User: The target is the bacterial RNA-binding protein Hfq: MSNDKKQNLQDVFLNTVRKNKTALTIFLVNGVKLQGVVTWFDNFCVLLKREGQIQLVYKHAISTIMPSQPVQLFDKDEGEDESAD

The starting design is a nanobody: QVQLQESGGGLVQAGGSLRLSCAASGSILSIYPVGWYRQAPGKEREFVAGINQDDITDYADSVKGRFTISRDNAKNTVYLQMNSLKPEDTAVYYCAVLLGILLNGAKFREEEFPYWGQGTQVTVSS

Computed backbone of the complex, before any changes:
């Protein structure tokens, strides 16, 4: 139950930033800071792309995932219905 | 635009209690990690208490057992209940929000929280 809530929000957030190509700062548990866009993720890791380079980051090494700008985590109706002509 | 507003500060005698509130537009305080920080005159800002996206809480050692962070998702508000106040708790108190995710027992480091309120003064007289 609590694990389901935690995993659902994390997956929703990661999917949203992946689809939107939102620039992220990822803080590692050792204090290192990484920047880039998520291109893929699963339960264990995240692929982060920056300047043509892709790096694998294990989730157990991640302290914080911070987007460069606010992301919308839930569907909105702006603009989508107009394109369904 | 993310706008945070603290309230509930004031003057209180040692041993007394105050409850601080942090409010924001939208639902961000019901979803995202929130931290309380404080800065006393001439001191560096320090972590006080935090609540992550899964409602897991953490506290600075100096306030454990005396302060409680909680959130009311219906009101999109985060609270800091401060009991057994001491003169050394005198500071400006800030709430901050991360519109992201904390993992692996993260320590609510202030450089990881980009959005801050204006602060509310708490003064504890001896």
């Amino acid at each position: 139950m609590s694990n389901d809530k935690k995993q659902n929000l994390q997956d929703v957030f990661l999917n949203t930033v992946r689809k939107n190509k939102t620039a992220l700062t990822i803080f590692l548990v050792n204090g290192v800071k990484l920047q880039g866009v998520v291109t893929w993720f699963d339960n264990f890791c995240v692929l982060l792309k920056r300047e043509g380079q892709i790096q694998l980051v294990y989730k157990h090494a991640i302290s914080t995932i911070m987007p460069s700008q606010p992301v919308q985590l839930f569907d909105k109706d702006e603009g989508e219905d107009e394109s369904a002509d | 635009q993310v706008q945070l507003q603290e309230s509930g500060g004031g003057l209180v005698q040692a041993g007394g209690s105050l409850r601080l509130s942090c409010a924001a537009s939208g639902s961000i305080l019901s979803i995202y990690p929130v931290g309380w920080y404080r800065q006393a005159p001439g001191k560096e800002r320090e972590f006080v208490a935090g609540i992550n996206q899964d409602d897991i809480t953490d506290y600075a050692d100096s306030v454990k057992g005396r302060f409680t962070i909680s959130r009311d998702n219906a009101k999109n508000t985060v609270y800091l209940q401060m009991n057994s106040l001491k003169p050394e708790d005198t500071a400006v108190y800030y709430c901050a929000v991360l519109l992201g995710i904390l993992l692996n027992g993260a320590k609510f480091r202030e450089e990881e929280f980009p959005y801050w309120g204006q602060g509310t003064q708490v003064t504890v007289s001896s």

How does it sit on the target?

Advisor: Every structure and binding effect here comes from computation, not experiment. Numbering is sequential along each chain, with no antibody scheme.

The binder's CDR3 lies along the Hfq strand running from Ser63 to Pro67. Binder Ile101 and Leu103 form backbone hydrogen bonds with target Ile65 and Ser63, while Leu98, Leu102, Glu112 and Pro114 rest against Thr64 or Met66. CDR1 reaches Hfq's Leu73, and CDR2 its Lys6 and Leu9.

User: In the binder's CDR2, Asp54 lies against target Lys6. Should I expect aspartate 54 to glutamate to boost binding?

Advisor: No, expect no change. Glu54 keeps no steady contact, so the touch on Lys6 probably contributes little. The starting design remains the parent, the one that edits are made on.

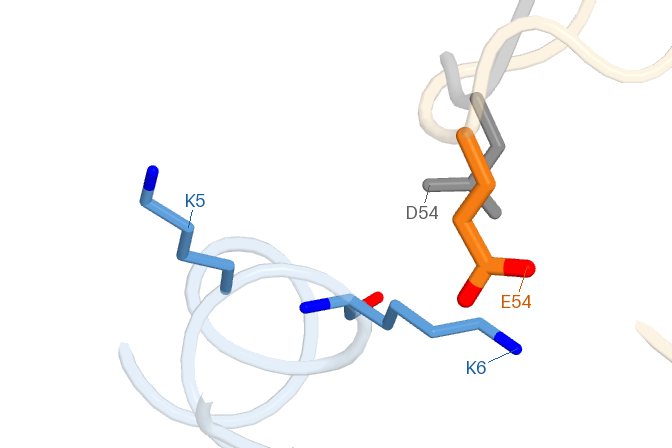
Aspartate 54 to glutamate near target Lys5 and Lys6, with the old side chain gray, the new one orange and target residues blue. These views use one predicted model apiece and draw its polar contacts as dashes; a bond that most other predictions lack is treated as absent in the text.

User: The side chain of binder Ile101 meets Gln10 and Phe13 on Hfq's helix. Does isoleucine 101 to glutamate impair binding?

Advisor: Yes, predicted binding is severely impaired, and no reliable pose emerges. Burying a charge beside Phe13, away from water, is probably too costly.

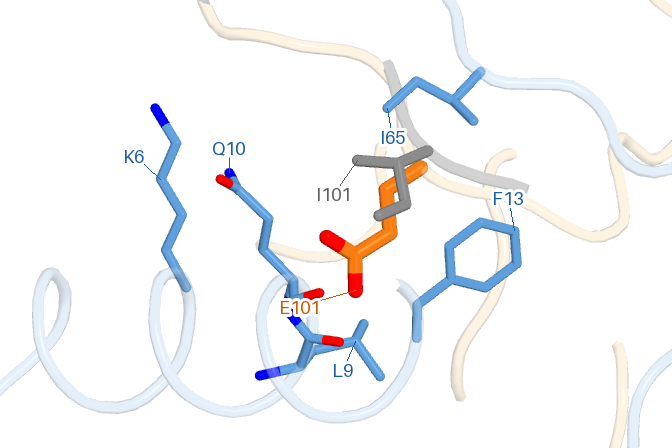
Isoleucine 101 to glutamate, laid onto the parent's pose, with target Gln10, Phe13 and Ile65.

User: CDR1's Tyr32 rests on target Leu73. Tell me whether tyrosine 32 to phenylalanine affects binding.

Advisor: It doesn't appear to in the predictions, so the parent stays. Phe32 keeps Leu73 and also reaches target Phe13. The ring seems sufficient without its hydroxyl.

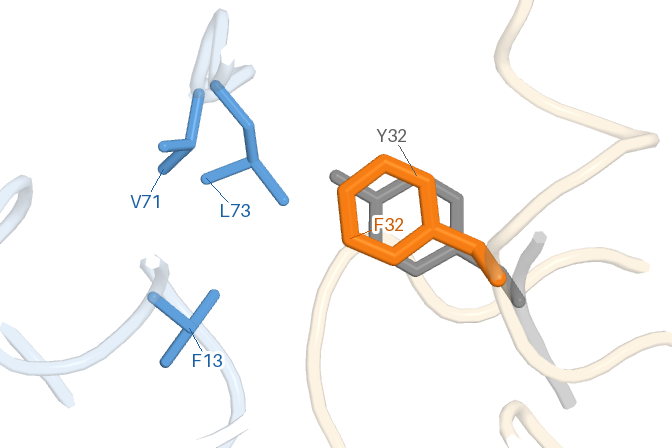
Tyrosine 32 to phenylalanine beside target Phe13, Val71 and Leu73.

User: Binder Glu112 presses against Hfq's Phe27 and Thr64, hydrogen bonding to the latter. Characterise the effect of glutamate 112 to serine.

Advisor: Neutral: predicted binding is unaltered, and the edit is not kept. Ser112 only grazes Thr64 and Met66, suggesting that glutamate's contacts are dispensable.

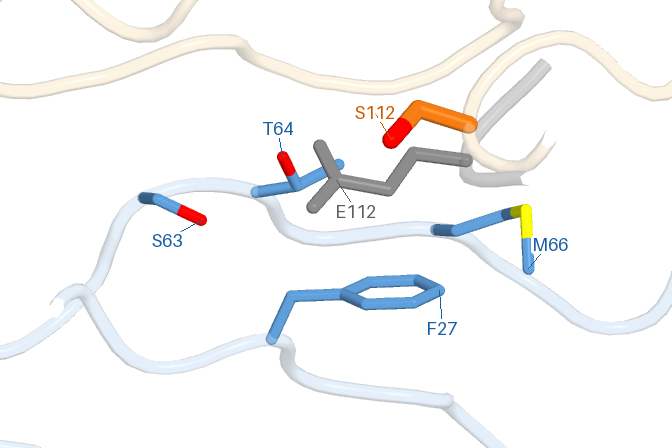
Glutamate 112 to serine beside target Phe27, Thr64 and Met66.

User: Its neighbour Glu111 just brushes target Phe27. Indicate whether glutamate 111 to arginine raises, lowers or preserves binding.

Advisor: It is predicted to lower it, although Arg111 sits more fully on Phe27. The contacts don't explain this, but the reversed charge may suit the surroundings poorly.

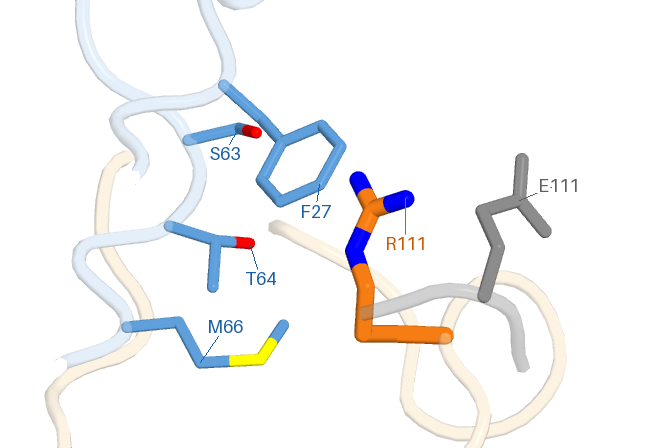
Glutamate 111 to arginine near target Phe27 and Ser63.

User: Back to Glu112, which contacts target Phe27 and Thr64. Following glutamate 112 to proline, how does the design compare with the parent?

Advisor: It is predicted to bind far worse. Pro112 has no lasting contact, though binder Ile31 picks up target Phe74. Since serine is tolerated, the likely trouble is proline's rigid ring and missing backbone NH distorting CDR3.

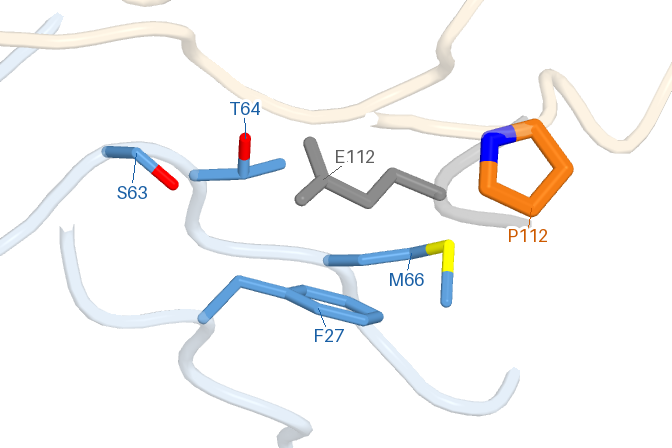
Glutamate 112 to proline beside target Phe27 and Thr64.

User: CDR3's Leu99 leans on Pro70 in an Hfq loop. Should I expect leucine 99 to valine to boost binding?

Advisor: No, expect a decline. Val99 only skims Pro67, Pro70 and Val71. It is still hydrophobic, but probably too short to cover this patch.

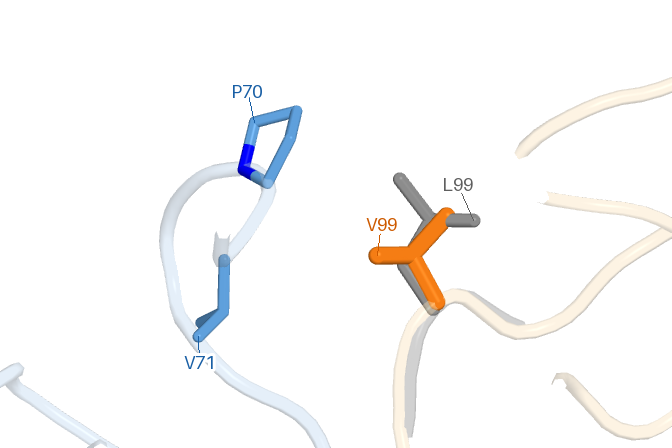
Leucine 99 to valine beside target Pro70 and Val71.

User: Ile101 sits against target Gln10 and Phe13. Does isoleucine 101 to tyrosine impair binding?

Advisor: Yes, modelled binding is impaired. Tyr101 keeps those contacts and the backbone bond to Ile65, reaches Leu9, and hydrogen bonds to the backbone of Lys6 and Gln10. CDR1 gains contacts too, but binder Pro114 leaves target Met66. The larger ring may shift the binder into a poorer overall fit.

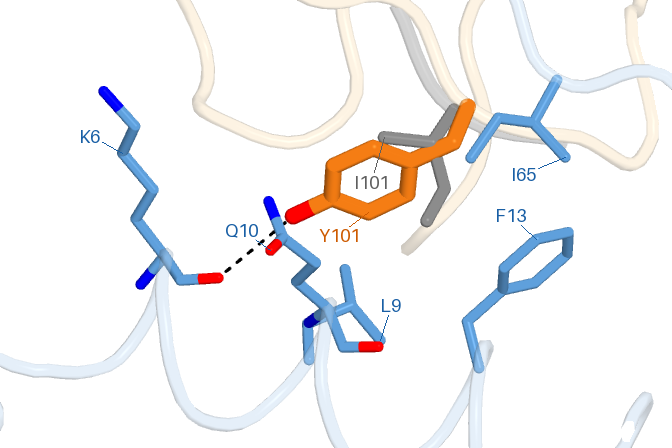
Isoleucine 101 to tyrosine among target Lys6, Leu9, Gln10 and Phe13.

User: At the end of CDR3, Tyr115 lightly touches target Gln69 and Pro70. Tell me whether tyrosine 115 to isoleucine affects binding.

Advisor: It seems to: predicted binding weakens. Ile115 makes no steady contact, and binder Pro114 loses target Met66. The tyrosine may help hold its neighbour in place.

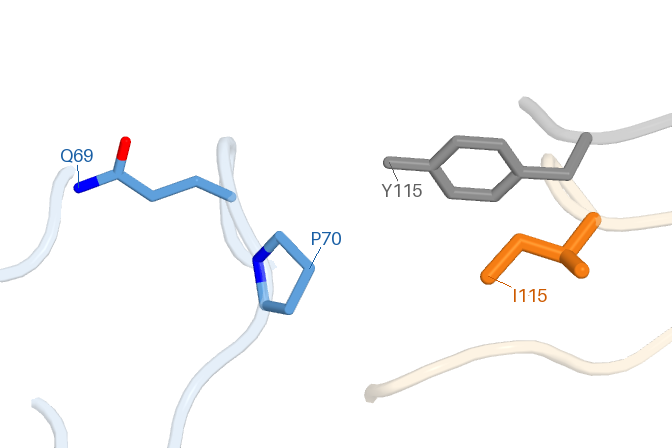
Tyrosine 115 to isoleucine near target Gln69 and Pro70.

User: Asn52 in CDR2 has no consistent contact with Hfq. Characterise the effect of asparagine 52 to serine.

Advisor: Favourable: predicted binding improves, and this design becomes the parent. Ser52 also stays off the target. Elsewhere, binder Leu103 gains target Lys59 and binder Arg109 bonds to Val29's backbone, while binder Asn104 loses His60 and its bond to Lys59. The effect looks indirect, perhaps from CDR3 settling differently.

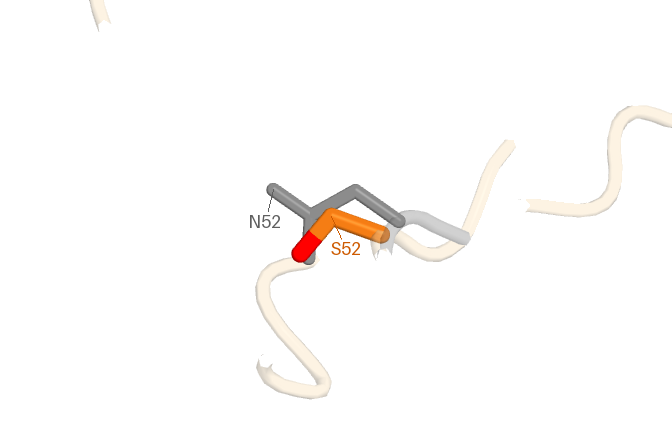
Asparagine 52 to serine, with no target residue close enough to draw.

User: Glu112 still lies on target Phe27 and bonds to Thr64. Indicate whether glutamate 112 to leucine raises, lowers or preserves binding.

Advisor: It lowers predicted binding. Leu112 touches both residues but offers no side-chain hydrogen bond. Binder Asn104 regains its lost contacts, while Leu98, Ile101 and Leu103 each lose one. With serine tolerated, this spot may prefer a polar side chain.

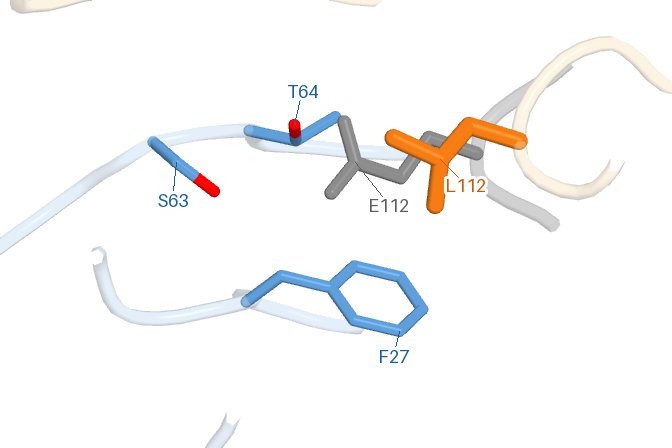
Glutamate 112 to leucine beside target Phe27, Ser63 and Thr64.

User: CDR2's Asp58 makes no steady target contact. Following aspartate 58 to lysine, how does the design compare with the parent?

Advisor: It is predicted to bind better and becomes the new parent, retaining Ser52. Lys58 has no steady contact either, but binder Asn104 now meets target His60 and pairs backbones with Ile62. The charge reversal may act at a distance, though the mechanism is unclear.

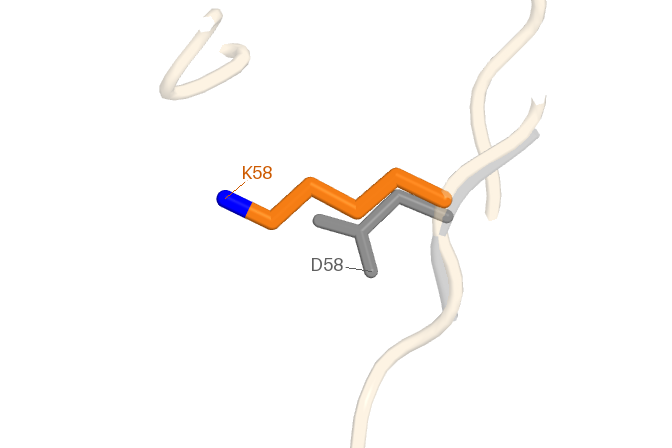
Aspartate 58 to lysine, with no target residue close enough to draw.

User: Binder Gly100 grazes Hfq's Phe13, Ile65 and Pro67. Should I expect glycine 100 to valine to boost binding?

Advisor: No, expect a steep decline, with no dependable pose. There is probably no room for a branched side chain here, or the loop needs a backbone shape that favours glycine.

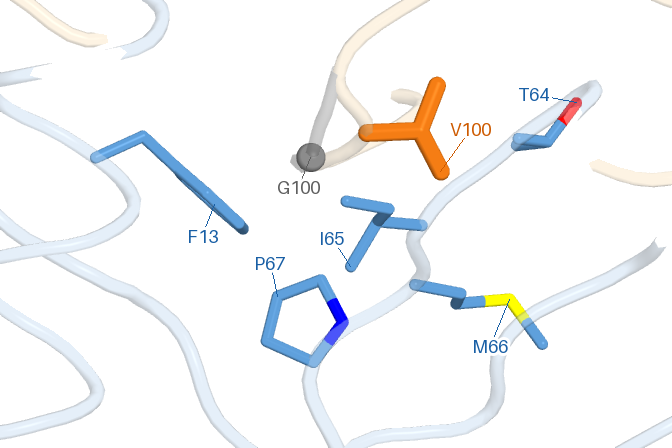
Glycine 100 to valine near target Phe13, Ile65 and Pro67.

User: Asp55 in CDR2 has no lasting contact with Hfq. Does aspartate 55 to lysine impair binding?

Advisor: No; predicted binding is left intact, and the parent stays. Lys55 remains unengaged. Binder Lys107 and Glu112 gain hydrogen bonds to target Ser63, while Asn104 loses His60 and its backbone pairing with Ile62. Adding positive charge to CDR2 apparently does not always help.

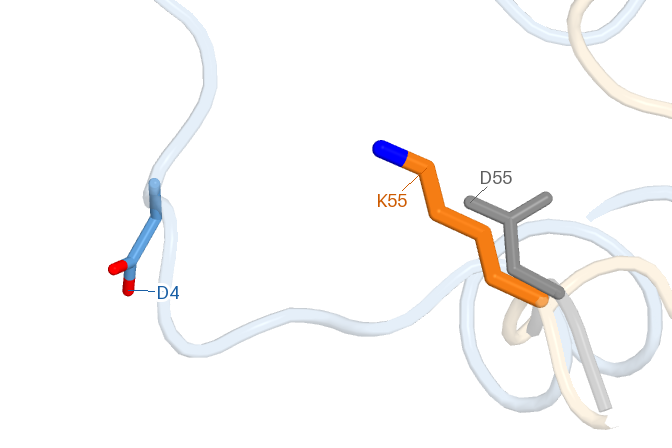
Aspartate 55 to lysine near target Asp4.

User: Binder Asp54 now only brushes target Lys6. Tell me whether aspartate 54 to tryptophan affects binding.

Advisor: It seems to: modelled binding weakens, even though Trp54 lies against Lys6 and hydrogen bonds to its backbone. Glutamate is tolerated here, so a bulky aromatic may be ill suited to this polar stretch of Hfq.

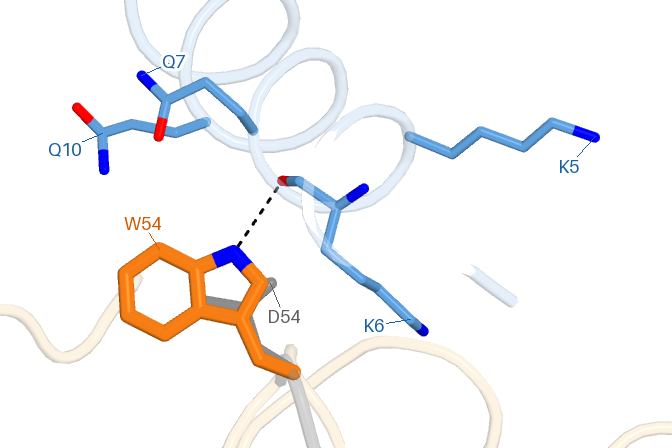
Aspartate 54 to tryptophan near target Lys5, Lys6, Gln7 and Gln10.

User: CDR3's Asn104 touches target His60 and bonds to the backbone of Lys59 and Ile62. Characterise the effect of asparagine 104 to valine.

Advisor: Favourable: binding is predicted to improve, and this design becomes the parent. Val104 has no steady contact, but binder Ile101 gains target Leu14, and binder Lys107 meets Val29 and bonds through its backbone to Ser63. Releasing asparagine's bonds may let the loop seat better elsewhere.

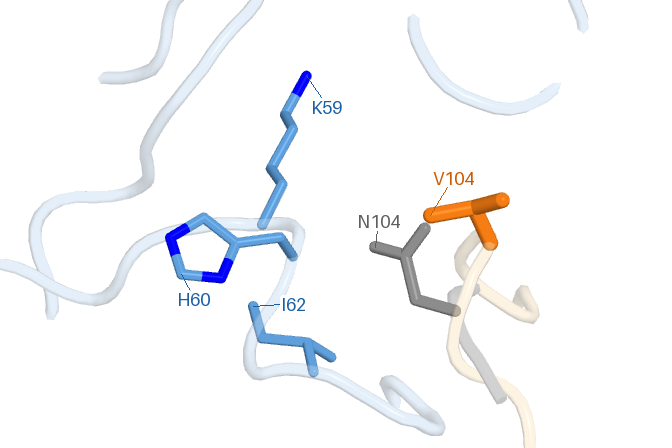
Asparagine 104 to valine near target Lys59, His60 and Ile62.

User: Binder Phe108 only skims target Ser63. Indicate whether phenylalanine 108 to glycine raises, lowers or preserves binding.

Advisor: It is expected to lower it. Gly108 skims Ser63 too, so target contacts offer no explanation. The ring may brace CDR3, which glycine would leave more flexible.

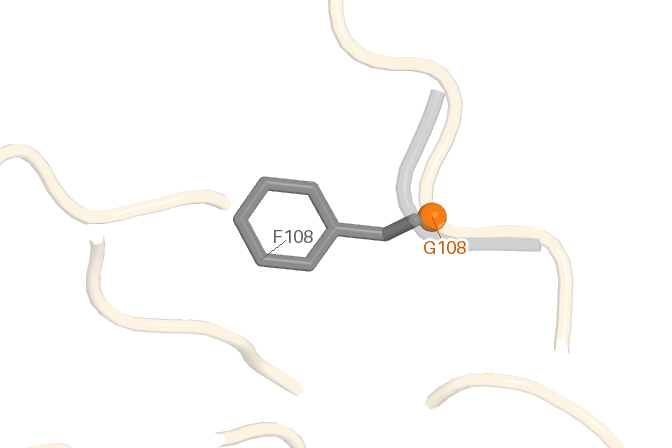
Phenylalanine 108 to glycine, with no target residue close enough to draw.

User: Gly100 still lightly touches target Phe13, Ile65 and Pro67. Following glycine 100 to leucine, how does the design compare with the parent?

Advisor: It is predicted to bind far worse, with no credible pose. As with valine, added bulk probably disrupts the close approach to Hfq's strand, despite the hydrophobic surroundings.

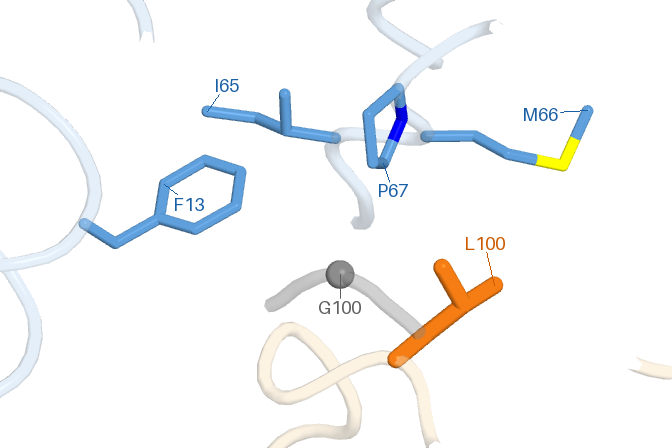
Glycine 100 to leucine near target Phe13, Ile65, Met66 and Pro67.

User: CDR3's Gly105 brushes target Val29, Ile62 and Ser63. Should I expect glycine 105 to alanine to boost binding?

Advisor: No, expect no change, so the parent stays. Ala105 brushes the same residues plus His60. A methyl group seems to fit without adding much.

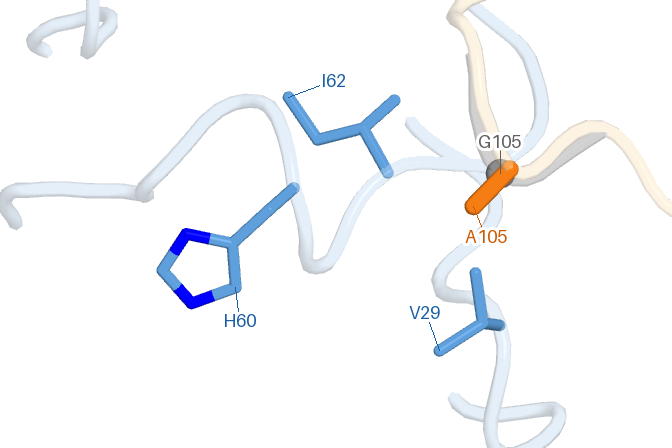
Glycine 105 to alanine near target Val29, His60 and Ile62.

User: Which design is best overall?

Advisor: The one combining asparagine 52 to serine, aspartate 58 to lysine and asparagine 104 to valine: QVQLQESGGGLVQAGGSLRLSCAASGSILSIYPVGWYRQAPGKEREFVAGISQDDITKYADSVKGRFTISRDNAKNTVYLQMNSLKPEDTAVYYCAVLLGILLVGAKFREEEFPYWGQGTQVTVSS

Its interface is confidently modelled, and it is predicted to bind far better than the start, although none of the new side chains steadily touches Hfq.

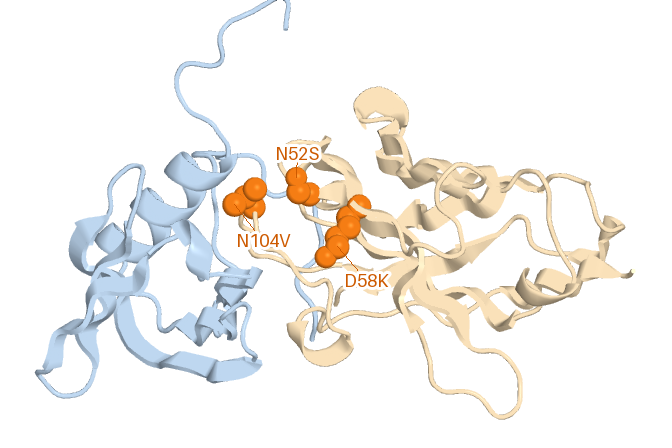
The final complex, with Hfq pale blue, the binder pale orange and the changed side chains as orange spheres.

User: What does this target want from a binder?

Advisor: The predictions favour a CDR3 that pairs with Hfq's strand, using the backbones of Ile101 and Leu103 against target Ile65 and Ser63. Position 101 does best with isoleucine, nestled among target Gln10, Phe13 and Leu14. Position 100 wants glycine, and 99 wants leucine's reach toward target Pro70. Binder Leu98, Leu102 and Pro114 cover target Thr64 and Met66, though no edit probes them.

Around that core, the predictions favour keeping Phe108, Tyr115 and Glu111, which in the final design forms a salt bridge with target Lys33. Glutamate or serine suits 112, and either tyrosine or phenylalanine suits 32. Ser52, Lys58 and Val104 appear to help indirectly.

They disfavour bulk at 100, glutamate or tyrosine at 101, arginine at 111, proline or leucine at 112, and tryptophan at 54. Extra contacts at the edited residue are no guarantee of better predicted binding; how the whole loop sits seems to matter more.